Side-chain choices in a nanobody against a Mesorhizobium DUF982 protein

A valine on a β-strand lies at the heart of this site on the DUF982 domain-containing protein from Mesorhizobium, surrounded by other nonpolar residues and by charged loops. A nanobody approaches it mainly through its CDR2 and CDR3 loops. All structures and binding effects here are inferred by computation, not measured.

Target sequence: MARTRRFRKPIVVQPGRIDRDRVVLSVSDAAEVLLKDWPTPASKTRLAAIAACLAVIRGDKPPRVARQAFIVAAKDARILLGEQI

Starting nanobody: EVQLVESGGGLVQPGGSLRLSCAASGRIDSNYAMAWYRQAPGKGRELVAGIALGRFTRYADSVKGRFTISRDNAKNTLYLQMNSLRPEDTAVYYCAAGNIYKTGGRLYRESNMEYWGQGTLVTVSS

Numbering runs sequentially along each chain, without an antibody scheme. Each variant is made from, and compared with, the best design so far.

What does Arg58Val do in the binder's CDR2? Predicted binding is essentially unchanged, and the substitution is not kept. Arginine lies against target Gln14, Ile18 and Asp21, hydrogen-bonds to the Gly16 backbone and forms a salt bridge with Asp21. Valine retains only the Ile18 contact, and binder Arg109 leaves target Asp19. The contacts do not explain why these losses cost so little.

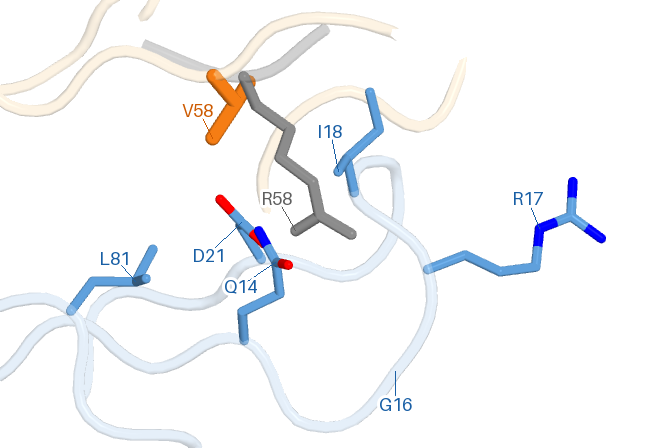
Arg58Val near target Gln14, Gly16, Ile18 and Asp21, with the old side chain gray, the new one orange and target residues blue. The close-ups each come from a single predicted structure, whose polar contacts are dashed; only those that persist from model to model count as bonds in the text.

How does Gly105Asp fare in CDR3? Its predicted effect is negative. The glycine makes a backbone-to-backbone hydrogen bond with target Val23, the central valine, whereas the variant cannot be placed reliably. Such a close approach of two backbones may leave little room for a side chain.

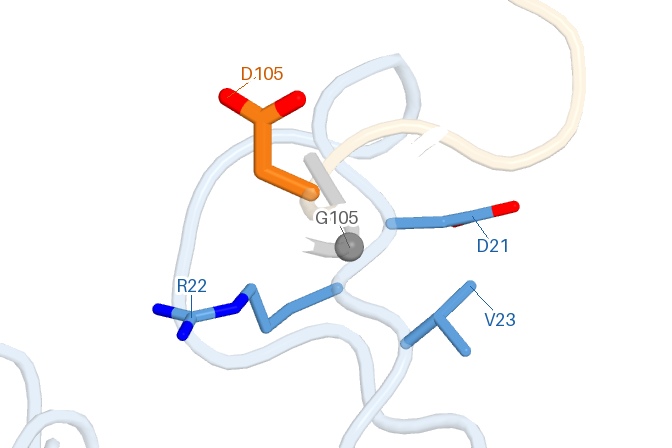
Gly105Asp beside target Asp21, Arg22 and Val23.

What follows from Arg58Leu? Predicted affinity decreases. No dependable binding arrangement emerges to compare with arginine's hold on target Gln14, Gly16, Ile18 and Asp21. Valine also lacks the charge and is tolerated, so leucine's larger nonpolar shape is the likelier problem.

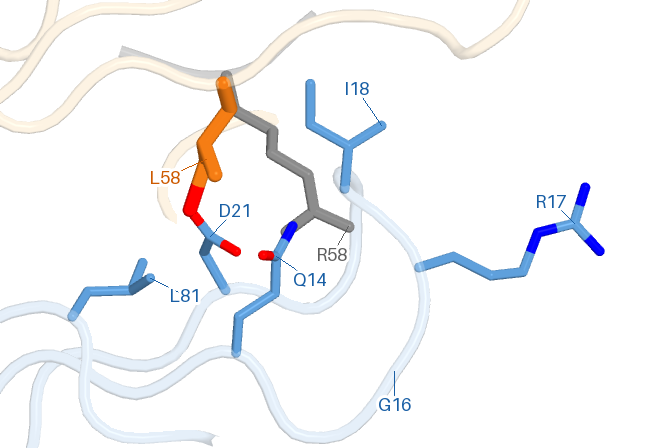
Arg58Leu with target Gln14, Gly16, Ile18 and Asp21.

Where does Gly105Glu stand? It comes out behind in the prediction, with its position on the target uncertain. Like aspartate, glutamate adds bulk and charge and restricts the backbone, any of which could disturb the hydrogen bond to target Val23.

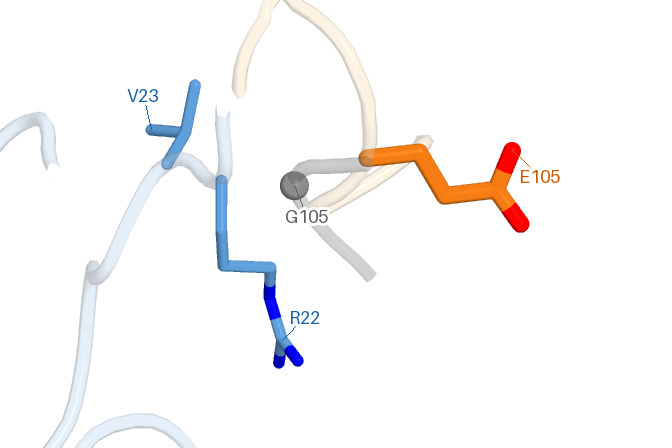
Gly105Glu next to target Arg22 and Val23.

What is the effect of Tyr108Lys in CDR3? It is computed to be unfavorable. The tyrosine rests against target Asp21, while the lysine variant has no trustworthy placement. Lysine might seem a natural partner for aspartate, but the broad ring may supply packing or loop support that a flexible chain cannot.

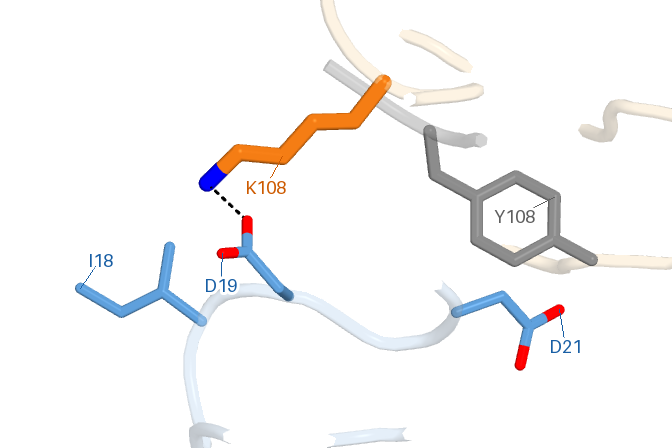
Tyr108Lys near target Ile18, Asp19 and Asp21.

How does the design respond to Arg55Asp in CDR2? Predicted binding is reduced. Arginine hydrogen-bonds to target Gln84, and the variant's contacts cannot be assigned with confidence. Aspartate may be too short to reach, and its charge may sit poorly near target Glu83.

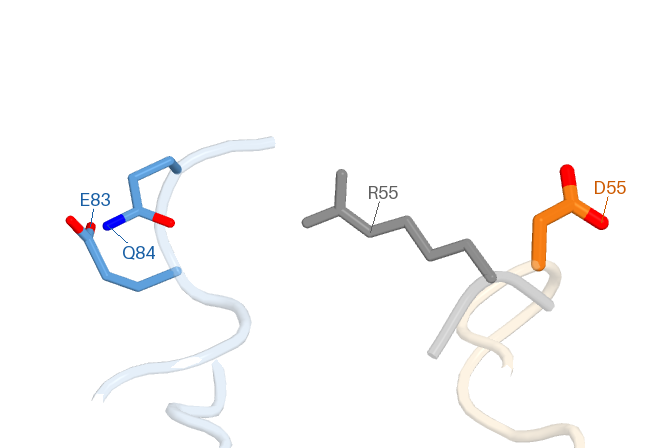
Arg55Asp alongside target Glu83 and Gln84.

What happens with Arg58Trp? The predicted effect is negative, and no convincing bound structure results. Where the slender arginine reaches the target's Gly16 backbone and Asp21, a rigid double ring may be hard to accommodate.

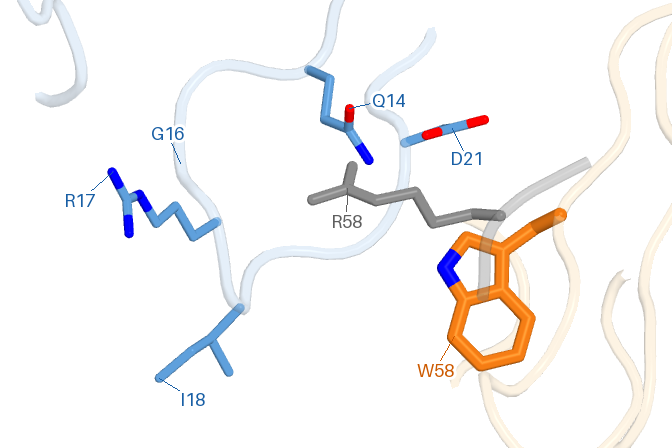
Arg58Trp among target Gln14, Gly16, Ile18 and Asp21.

And Arg58Phe? This variant falls behind in the prediction, again without a reliable placement. Phenylalanine cannot reproduce arginine's hydrogen bond or salt bridge. Together, the variants here suggest that a small nonpolar residue can do without those bonds, but larger ones fit poorly.

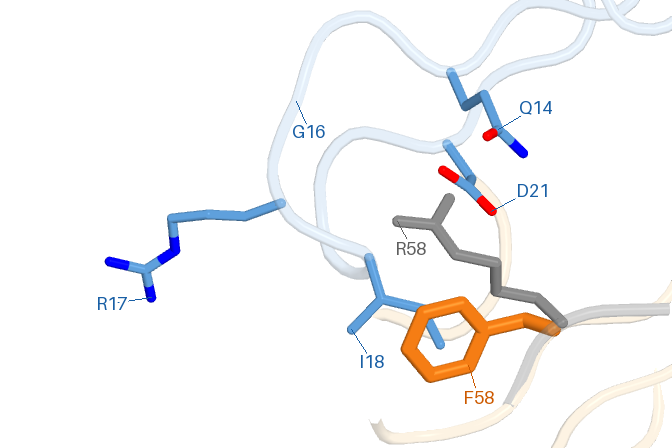
Arg58Phe, with the variant laid onto the earlier design's pose, near target Gln14, Gly16, Ile18 and Asp21.

What does the charge reversal Arg109Asp do in CDR3? Predicted affinity stays about level, and arginine is retained. It lies against target Asp19 but also near the positive Arg20, whereas aspartate only grazes Asp19. Meanwhile binder Arg106 loses its salt bridge to target Glu32 and comes close to Arg20, so one repulsion may simply replace another.

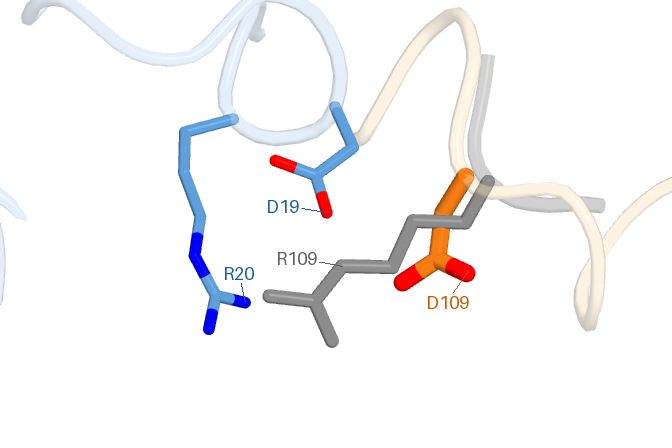
Arg109Asp with target Asp19 and Arg20.

How does Phe56Trp in CDR2 compare? Predicted binding is about the same, so the starting sequence remains the best design so far. Both rings cover target Val12 and Leu81, with tryptophan touching Gly82 in place of Gln84. This nonpolar patch appears to accept either aromatic residue.

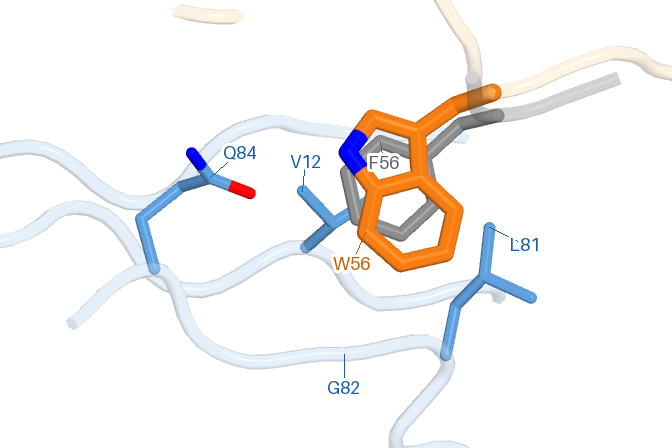
Phe56Trp beside target Val12, Leu81, Gly82 and Gln84.

What comes of Leu107Val in CDR3? Predicted binding is improved, and the substitution is carried forward. Leucine contacts target Asp21, Arg22 and Val23 and shares a backbone hydrogen bond with Asp21, while valine keeps only the packing against Asp21 and Val23. Binder Tyr108 gains target Ile18, and binder Arg109 loses target Asp19. The smaller residue may let the loop settle differently, though the contacts alone do not account for the gain.

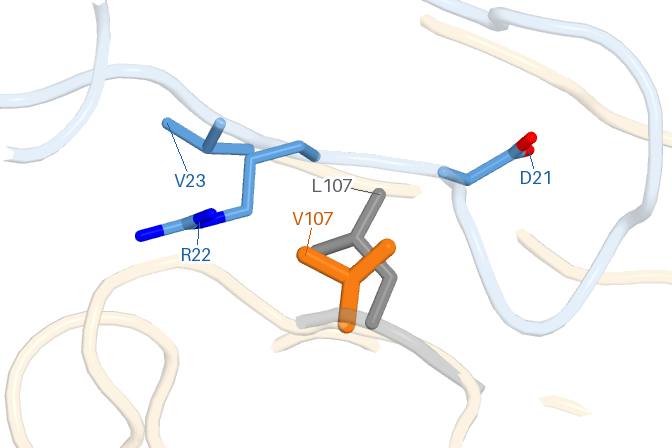
Leu107Val along target Asp21, Arg22 and Val23.

What does Leu53Phe in CDR2 do to this design? Predicted affinity decreases sharply, and leucine stays. It touches target Val23 and Gln84, whereas the phenylalanine variant finds no well-defined position. The ring may be unable to seat itself in the loop's present arrangement.

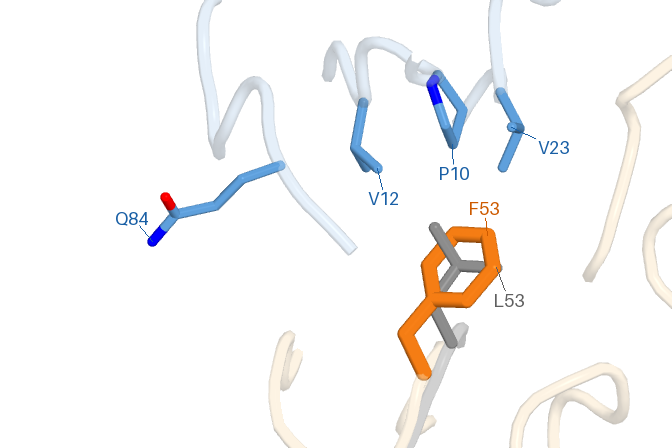
Leu53Phe near target Pro10, Val12, Val23 and Gln84.

How does the neighboring Ala52Val fare? It is computed to be favorable and joins the best design so far. Alanine makes no consistent contact with the target, but valine reaches target Val12. Its added methyl groups probably fill space over this nonpolar strand residue.

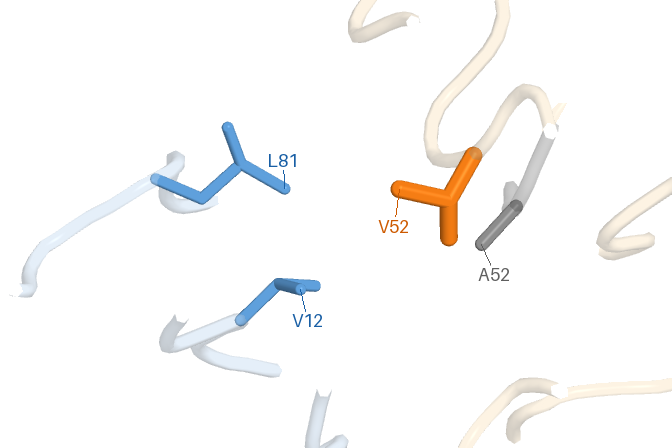
Ala52Val with target Val12 and Leu81.

What does Leu53Phe do with binder Val52 present? It comes out ahead in the prediction and is kept. Leucine now touches target Val12 and Gln84, while phenylalanine spans Pro10, Val12 and Val23. Binder Thr57 gains a backbone hydrogen bond to target Gln14, and binder Arg109 bonds to the target's Asp19 backbone, although binder Arg58 and Val107 stop packing against target Asp21. Only Ala52Val separates this variant from the earlier Leu53Phe variant, so the ring's value depends on its neighbor, perhaps because valine repositions the loop.

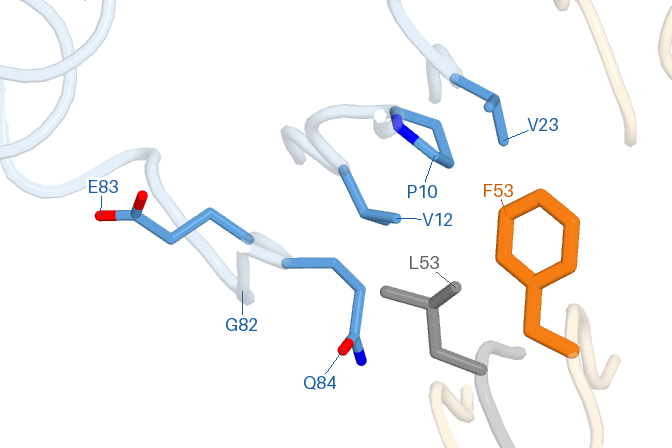
Leu53Phe among target Pro10, Val12, Val23 and Gln84.

What is the result of Val52Tyr? The predicted effect is strongly negative, so valine remains. Both residues contact target Val12 and Val23, but with tyrosine the bond from binder Thr57 to target Gln14 disappears. That alone hardly explains so large a drop; the bulky ring may also strain the fit of CDR2.

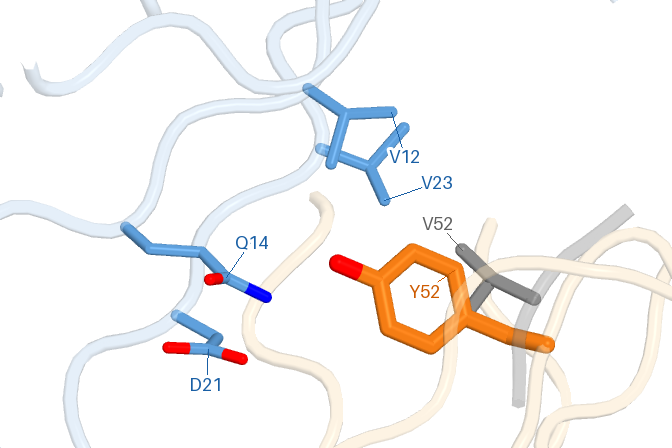
Val52Tyr near target Val12, Gln14, Asp21 and Val23.

What about Ile100Arg in CDR3? Predicted binding is reduced. Isoleucine rests on target Val23, while arginine finds no lasting partner. Binder Val52 loses target Val12 and Val23, and binder Thr57 loses its bond to Gln14. New contacts from binder Arg106 to target Arg20 and from binder Val107 to target Asp21 apparently do not compensate. A charged side chain seems ill suited to this nonpolar spot.

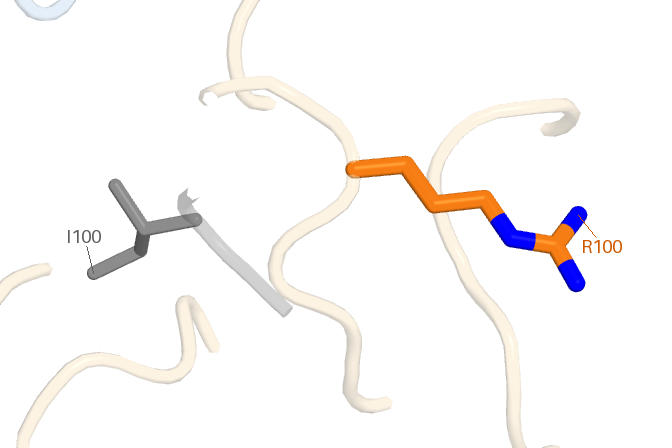
Ile100Arg, with the old binder laid onto the new pose and no target residue close enough to be drawn.

The best design overall is Ala52Val/Leu53Phe/Leu107Val. It comes out far ahead of the start in the prediction, and its interface is modelled with moderate confidence.

Final nanobody: EVQLVESGGGLVQPGGSLRLSCAASGRIDSNYAMAWYRQAPGKGRELVAGIVFGRFTRYADSVKGRFTISRDNAKNTLYLQMNSLRPEDTAVYYCAAGNIYKTGGRVYRESNMEYWGQGTLVTVSS

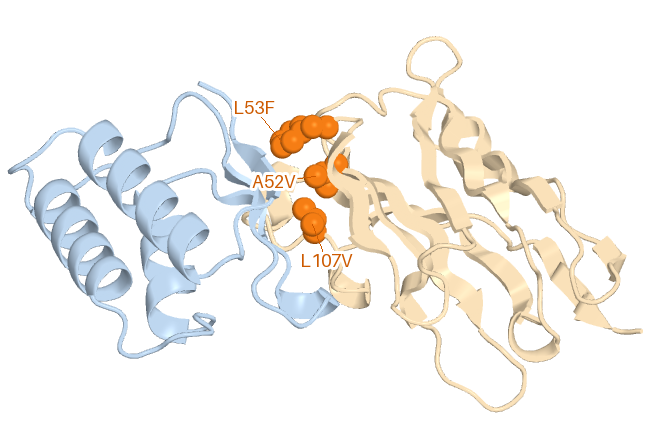
The whole final complex, with the target pale blue, the binder pale orange and the Ala52Val/Leu53Phe/Leu107Val side chains as orange spheres.

For this target, the predictions favor well-fitted nonpolar cover over Pro10, Val12, Val23 and Leu81. On the binder, that means valine at 52, phenylalanine at 53 provided Val52 accompanies it, phenylalanine or tryptophan at 56, and isoleucine at 100. In CDR3 they also favor Gly105 for backbone pairing with target Val23, valine over leucine at 107, and Tyr108 against target Ile18 and Asp21. At the polar rim, binder Arg58 pairs with target Asp21, though valine does about as well there, and binder Arg106 pairs with target Glu32 and Asp37. The predictions argue against acidic residues at binder position 105, aspartate at 55, large nonpolar residues at 58, tyrosine at 52, arginine at 100 and lysine at 108.